The target is PurS, a subunit of phosphoribosylformylglycinamidine synthase from Prochlorococcus.

Target sequence: MDQFAVKVFVRLRPSVLDPAGEATKSASIKLGAEGIKSLRIGKMIEVKIEGDGENEVREKIDLLCDRLFANTVIEDYEYSLEKL

Starting minibinder sequence: GGPLSPEEERELEELSLSLGPSLASIREMAKSLSDKAFDDLLEEFLKVIRKPIKRMPAAKEVFRARLKDIDEFKAIIPDKADKLRAGIEAVLNE

Predicted starting complex, target first:
Amino acid sequence: MDQFAVKVFVRLRPSVLDPAGEATKSASIKLGAEGIKSLRIGKMIEVKIEGDGENEVREKIDLLCDRLFANTVIEDYEYSLEKL
Amino acid sequence: GGPLSPEEERELEELSLSLGPSLASIREMAKSLSDKAFDDLLEEFLKVIRKPIKRMPAAKEVFRARLKDIDEFKAIIPDKADKLRAGIEAVLNE
Repeated sequence: MDQFAVKVFVRLRPSVLDPAGEATKSASIKLGAEGIKSLRIGKMIEVKIEGDGENEVREKIDLLCDRLFANTVIEDYEYSLEKL
Repeated sequence: GGPLSPEEERELEELSLSLGPSLASIREMAKSLSDKAFDDLLEEFLKVIRKPIKRMPAAKEVFRARLKDIDEFKAIIPDKADKLRAGIEAVLNE
């Protein structure tokens, strides 16, 4: 079996208000970062996983993203996968 | 109160679902922020939540339901948790 490193990024959909992100943006601007046009907070999940090829691993990661890592009603996800 | 439009109902549901993750982000930042940086962040957060409450007073119930979540992290960062709770309560009583 091959070993893979997966980085999963989960973010609120752009149309969904992110109160912590908005508050962080405003606070950052007050510290002098006036060029910030947008700021949103998400999560990154690092997964090390074994599988028989990339396709099997992608199927498992898709399942985890859809069922556990993200609430797909309000969040989008994307991930990168690298064979080790 | 009165009936909400379908769009307002969607906004409240989305807010209800997103507020948990948002409060969790503030809790994590609070663990490492200086008192000054946290006070500044909290001030901006309270400004952000006033907007949906002013537009849709029903949003008050969404924030009120989350006050218990703040109580849960009091054991870790009690002073900042107290400030966050008191700030939200003040907004709800405006």

All structures and effects on binding described here are computed rather than measured.

## Round 1: E14L+E44L

The E14L+E44L variant is predicted to bind far worse than the starting design, which remains the reference, meaning the best design so far. In the binder's first helix, E14 rests against target V16. In its second, E44 lies across target A23, S26, A27 and K30, forming a salt bridge with that lysine. Leucine cannot supply this charge pairing, but the variant has no reliable docked model, and the round cannot separate the two swaps.

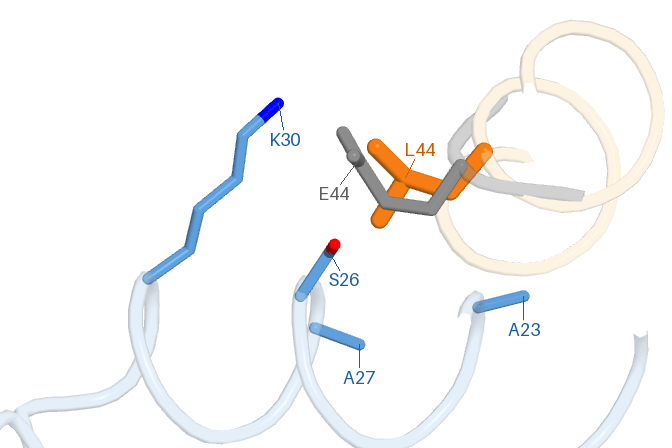
E44L is shown beside target A23, S26, A27 and K30, with the old side chain gray, the new one orange and target residues blue. Dashes in these pictures mark polar contacts in a single prediction; a bond that most other predictions lack is treated as absent in the text.

## Round 2: F45Q+V48F

The F45Q+V48F change is predicted to hurt binding severely. Both residues belong to the binder's second helix, where F45 covers target P19 and A23, and V48 meets P19 and E22. No dependable placement emerges for the variant. Glutamine may be too polar for this patch, or phenylalanine too bulky for the valine's space.

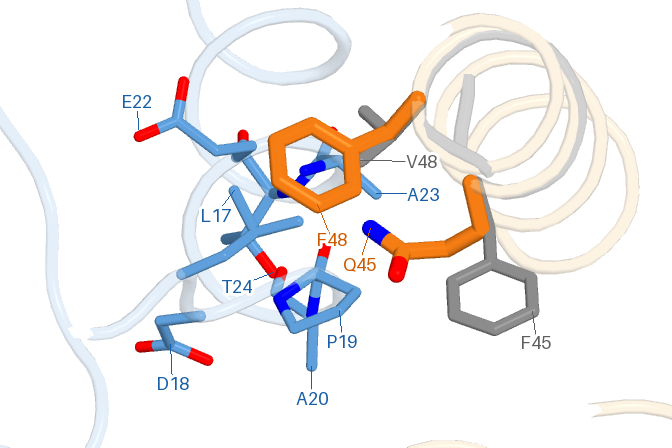
V48F and F45Q, laid onto the reference pose, appear near target P19, A20, E22 and A23.

## Round 3: E44N

The binder is changed by E44N alone, and what follows for predicted binding is a clear impairment. Asparagine is shorter than glutamate and uncharged, so it cannot form the salt bridge to target K30 and may cover less of the adjacent helix. The variant's position on the target is uncertain, leaving both explanations open.

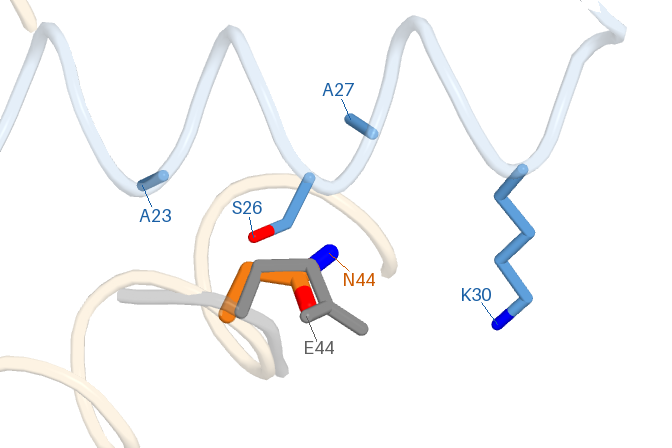
E44N is shown with target A23, S26, A27 and K30.

## Round 4: E43Y+E44Q

With E43Y+E44Q in the binder, predicted binding is much worsened, and the complex cannot be modelled with confidence. Both glutamates pair with target K30 in the reference. Their neutral replacements remove these attractions while binder K47 remains, its positive charge already close to K30. A poorer charge balance is a plausible cause.

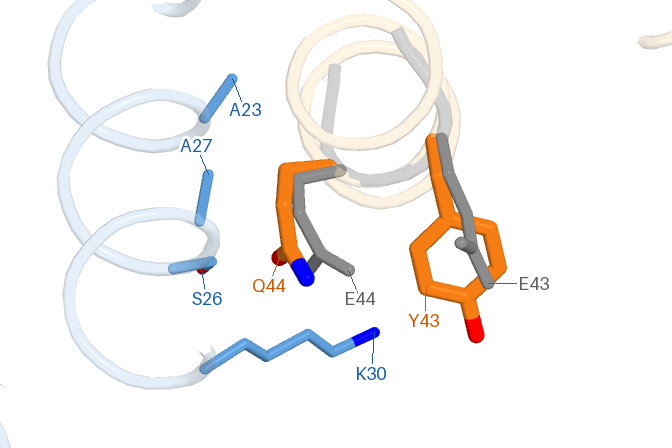
E44Q and E43Y, laid onto the reference pose, appear near target A23, S26, A27 and K30.

## Round 5: E14L

For E14L on its own, the computed verdict is neutral, and the reference is unchanged. The glutamate's contact with target V16 gives way to a leucine that only grazes target I74. Position 14 thus appears not to need its charge, which points to E44L as the likelier source of the loss in round 1.

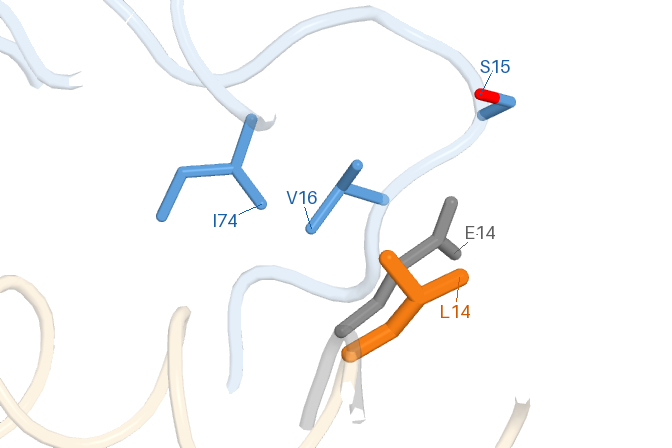
E14L is shown with target S15, V16 and I74.

## Round 6: L41Y+E44R+V48I

The L41Y+E44R+V48I variant is expected to bind far more weakly. Along the binder's second helix, L41 ordinarily sits on target A23 and T24, E44 pairs with target K30, and V48 meets target P19 and E22. Arginine could repel the lysine, and the larger residues at 41 and 48 could crowd the surface. Without a trustworthy docked structure, these effects cannot be distinguished.

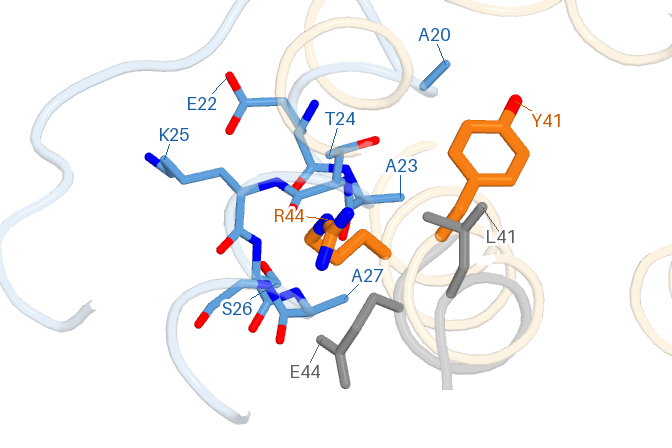
E44R and L41Y, laid onto the reference pose, appear near target A23, T24, S26 and A27.

## Round 7: L15P+E44Y+V48A

The L15P+E44Y+V48A change hurts predicted binding greatly and leaves the binding geometry unresolved. Binder L15 only brushes target L17, but proline lacks a backbone amide hydrogen and could distort the first helix. Tyrosine again removes the charge that pairs with target K30, while alanine offers less surface to target P19 and E22. Any of the three may contribute.

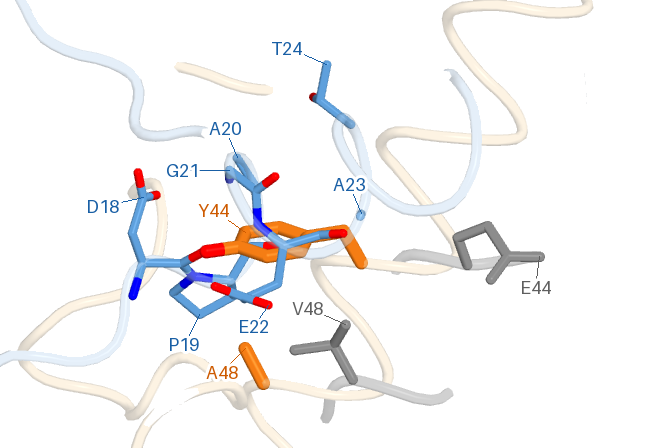
E44Y and V48A, laid onto the reference pose, appear near target P19, E22 and A23.

## Round 8: D40I

The binder is changed by D40I, and the predicted result is enhanced binding, making this variant the new reference. Aspartate at this position in the second helix has no stable contact with the target. Isoleucine settles against target A27, K30 and L31. The gain probably comes from covering the nonpolar alanine and leucine, together with the hydrocarbon stem of the lysine.

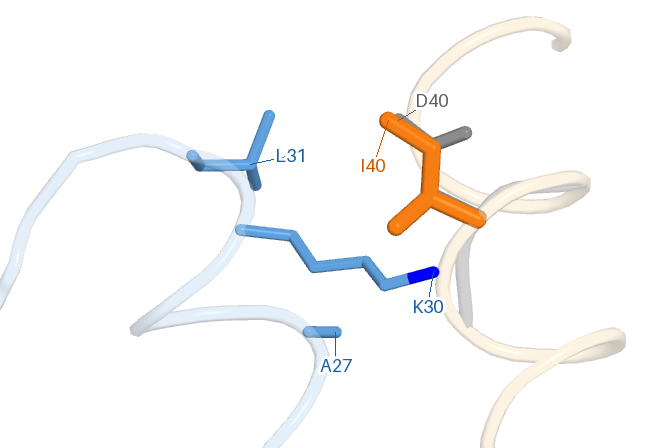
D40I is shown with target A27, K30 and L31.

## Round 9: F45M

With F45M in the binder, computed binding is greatly worsened. Methionine keeps the contact with target A23 but loses the one with P19. Aromatic rings often stack well against proline, and a flexible chain appears to be a poor substitute here. Hydrophobicity alone seems insufficient, and the result suggests that F45Q contributes to the loss in round 2.

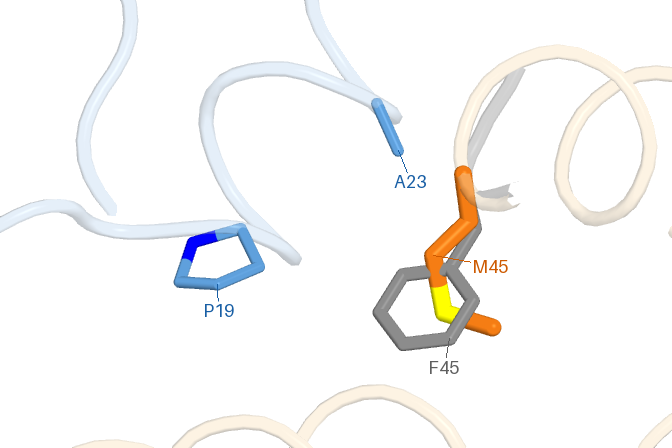
F45M is shown with target P19 and A23.

## Round 10: S18I+E44T

For S18I+E44T, the predicted verdict is strongly unfavorable. In the first helix, isoleucine exchanges the serine's contact with target L12 for target L17, P19 and I74. Threonine keeps the glutamate's neighbors and hydrogen bonds to the backbone of target A23, but the K30 salt bridge disappears.

Elsewhere, binder M29 gains contact with target T24, binder E14 leaves target I74, and binder S22 loses its hydrogen bond to the backbone of target A20. The new contacts evidently do not compensate, although neither swap is tested alone.

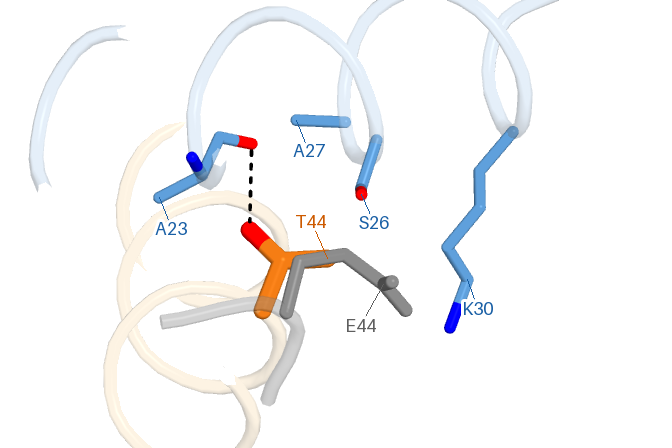
E44T is shown with target A23, S26, A27 and K30.

## Round 11: E44D

The E44D variant is predicted to bind far worse. Aspartate retains the salt bridge to target K30 and the packing against A23 and S26, but now meets A27 through a backbone hydrogen bond. Binder I40 also loses contact with target L31. Negative charge is therefore not enough. Taken with the earlier swaps, this suggests that position 44 needs glutamate's length as well as its charge.

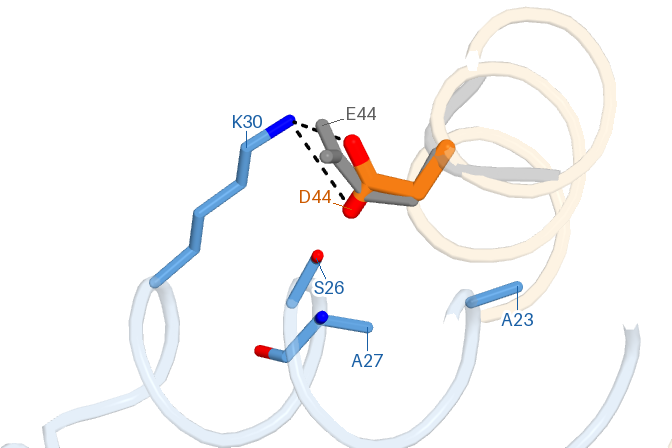
E44D is shown with target A23, S26, A27 and K30.

## Round 12: L17K+S25A+I26K

The L17K+S25A+I26K change is expected to hurt binding badly, and it yields no credible docked arrangement. In the binder's first helix, L17 lies against target V73 and I74, S25 against target I41, and I26 against target A20. Placing lysines on these nonpolar surfaces is probably costly, though the effect of each swap, including the milder S25A, is unknown.

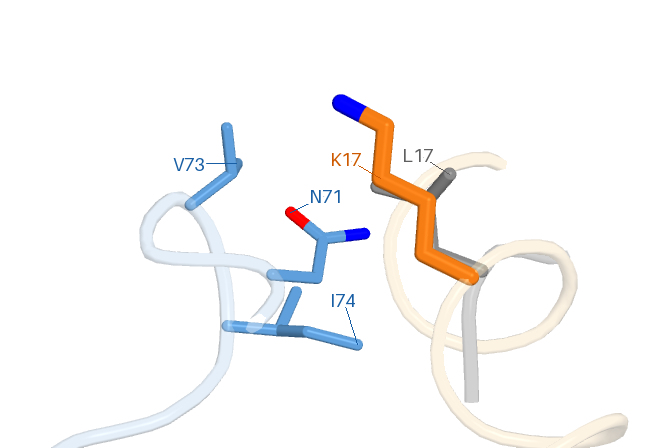
L17K is shown with target N71, V73 and I74.

## Round 13: M29L+P52I

The binder is changed by M29L+P52I. Predicted binding is enhanced, and both swaps enter the reference. In the first helix, methionine's packing on target I41 becomes a light leucine contact with T24 and I41. In the second, proline skims target L17, while isoleucine skims both L17 and P19.

Binder F45 gains target A20, but binder S18 loses target L12 and binder S22 loses its hydrogen bond to the A20 backbone. These mixed changes do not readily explain the gain. Removing proline may regularize the helix, but neither swap can be credited separately.

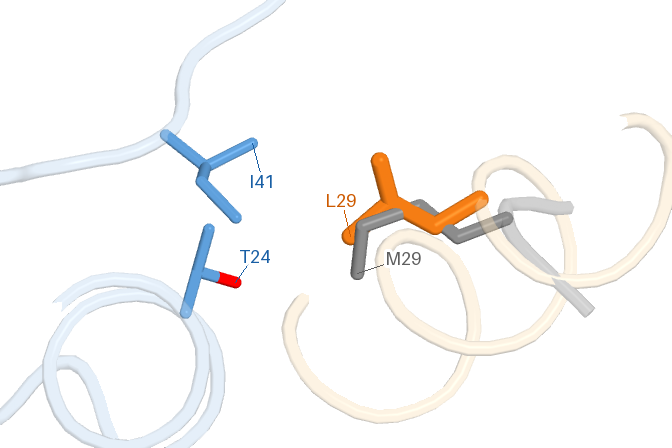
M29L is shown with target T24 and I41.

## Round 14: S22A

With S22A in the binder, predicted binding holds steady, and the swap is not retained. This first-helix serine lightly touches target D18, P19 and A20, whereas alanine grazes only A20. Binder F45 also loses its contact with A20. The serine's hydroxyl, whose hydrogen bond is already absent from the reference, appears dispensable.

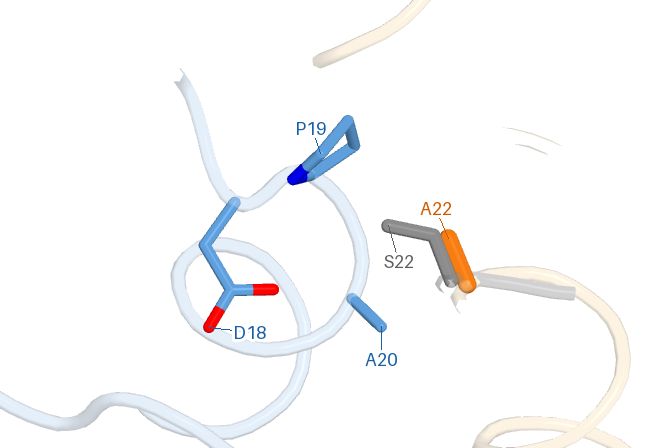
S22A is shown with target D18, P19 and A20.

## Round 15: I40D

For I40D, the computed verdict is unfavorable. Restoring aspartate abandons the packing on target A27, K30 and L31, and binder E43 loses its salt bridge to K30. Binder S18 regains target L12, apparently without making up the difference. This reversal of round 8 supports the value of isoleucine, which stays in the reference.

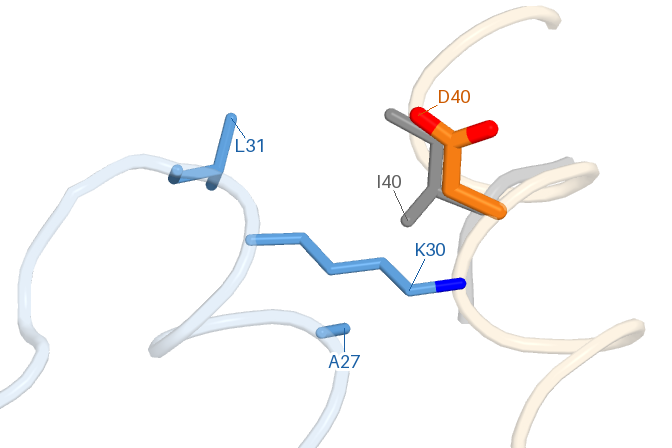
I40D is shown with target A27, K30 and L31.

## Round 16: S22R

The S22R variant is predicted to bind far worse, with no convincing placement on the target. The serine sits close to target D18, P19 and A20. Since alanine is tolerated, loss of the hydroxyl is an unlikely cause. More probably, the long, charged arginine cannot be accommodated, despite the acidic D18 nearby.

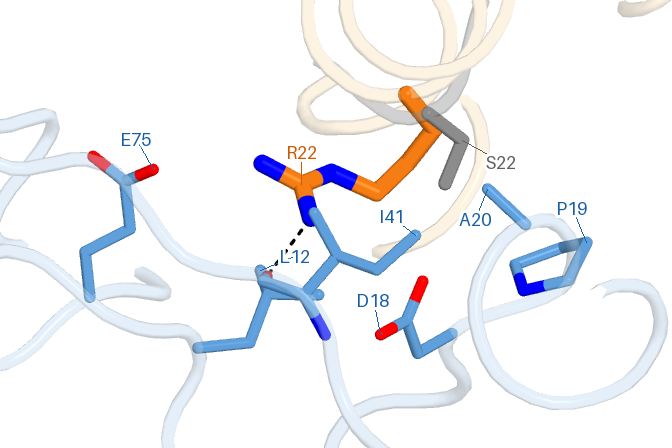
S22R is shown with target L12, D18, P19, A20, I41 and E75.

## Round 17: L17A+L41F

The L17A+L41F change hurts modelled binding. At binder position 17, alanine keeps target I74 but no longer reaches V73. At binder position 41, phenylalanine keeps target A23 and T24 but loses A27. Packing also lapses between binder E14 and target V16, binder I40 and target K30, and binder F45 and target A20. One side chain may be too small and the other ill-shaped, but their shares are unresolved.

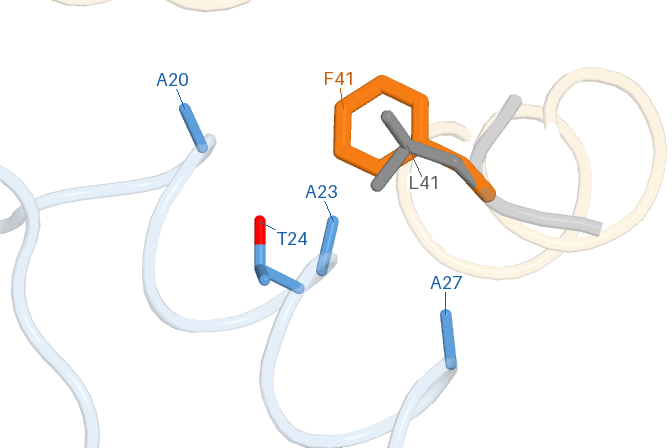
L41F is shown with target A20, A23, T24 and A27.

## Round 18: E14I+S16N+S34E

The binder is changed by E14I+S16N+S34E. What follows is stronger predicted binding, and all three swaps are kept. The glutamate at 14 contacts target V16 and I74, while isoleucine contacts V16 alone. Neither position 16 in the binder's first helix nor position 34 in a loop engages the target consistently, before or after. Isoleucine may suit valine well, but nonpolar leucine is neutral in round 5, and the contacts leave this joint gain unexplained.

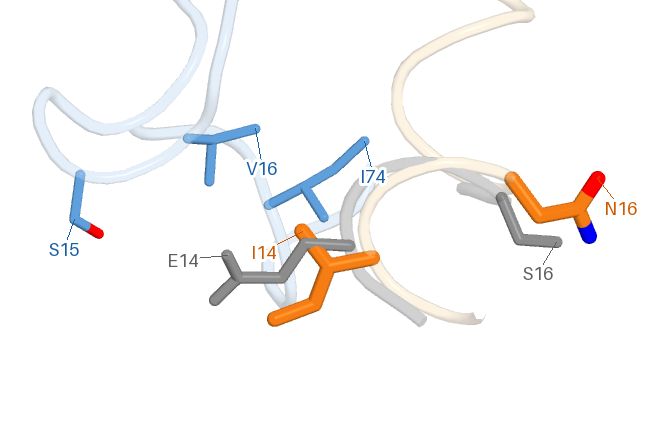
E14I and S16N are shown with target S15, V16 and I74.

## The resulting design

The best design comes from round 18 and carries E14I+S16N+M29L+S34E+D40I+P52I relative to the start. It is predicted to bind far better than the starting design, and its interface is modelled with confidence.

Final sequence: GGPLSPEEERELEILNLSLGPSLASIRELAKSLEDKAFDILLEEFLKVIRKIIKRMPAAKEVFRARLKDIDEFKAIIPDKADKLRAGIEAVLNE

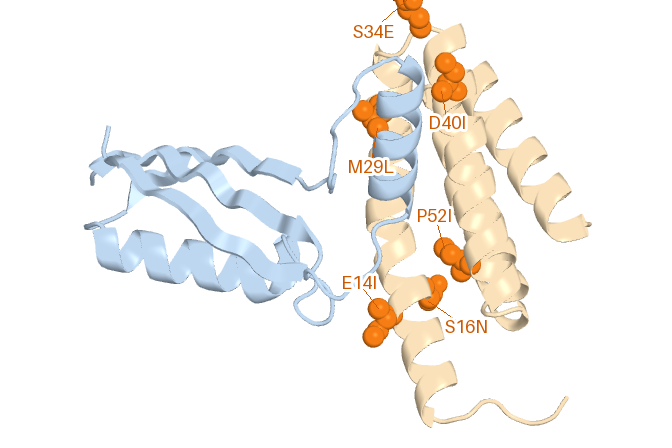
The whole final complex is shown with the target pale blue, the binder pale orange and the side chains that differ from the start as orange spheres.

## What the target asks of a binder

The predictions favor close, largely nonpolar coverage of the target's helical surface from P19 to L31. The best-supported choices lie in the binder's second helix: phenylalanine at 45 over target P19, A20 and A23, isoleucine at 40 over target A27, K30 and L31, and glutamate at 44, packing along the helix and pairing with K30. Binder E43 also pairs with that lysine, while binder L41 and V48 extend the packing and I52 reaches target L17. The evidence for these four comes only from combined swaps.

In the first helix, the models favor nonpolar side chains facing the target's loops, with binder I14 on target V16 and binder L17 on target V73 and I74. Binder I26 covers target A20, and binder S25 meets target I41. These preferences are likewise not isolated. Position 22 accepts the small serine or alanine.

The predictions argue against shortening or neutralizing E44, exchanging the ring of F45 for a flexible chain, and placing aspartate at 40 or arginine at 22. Less certainly, they also disfavor lysines at binder positions 17 and 26 and aromatic rings at 41 and 48.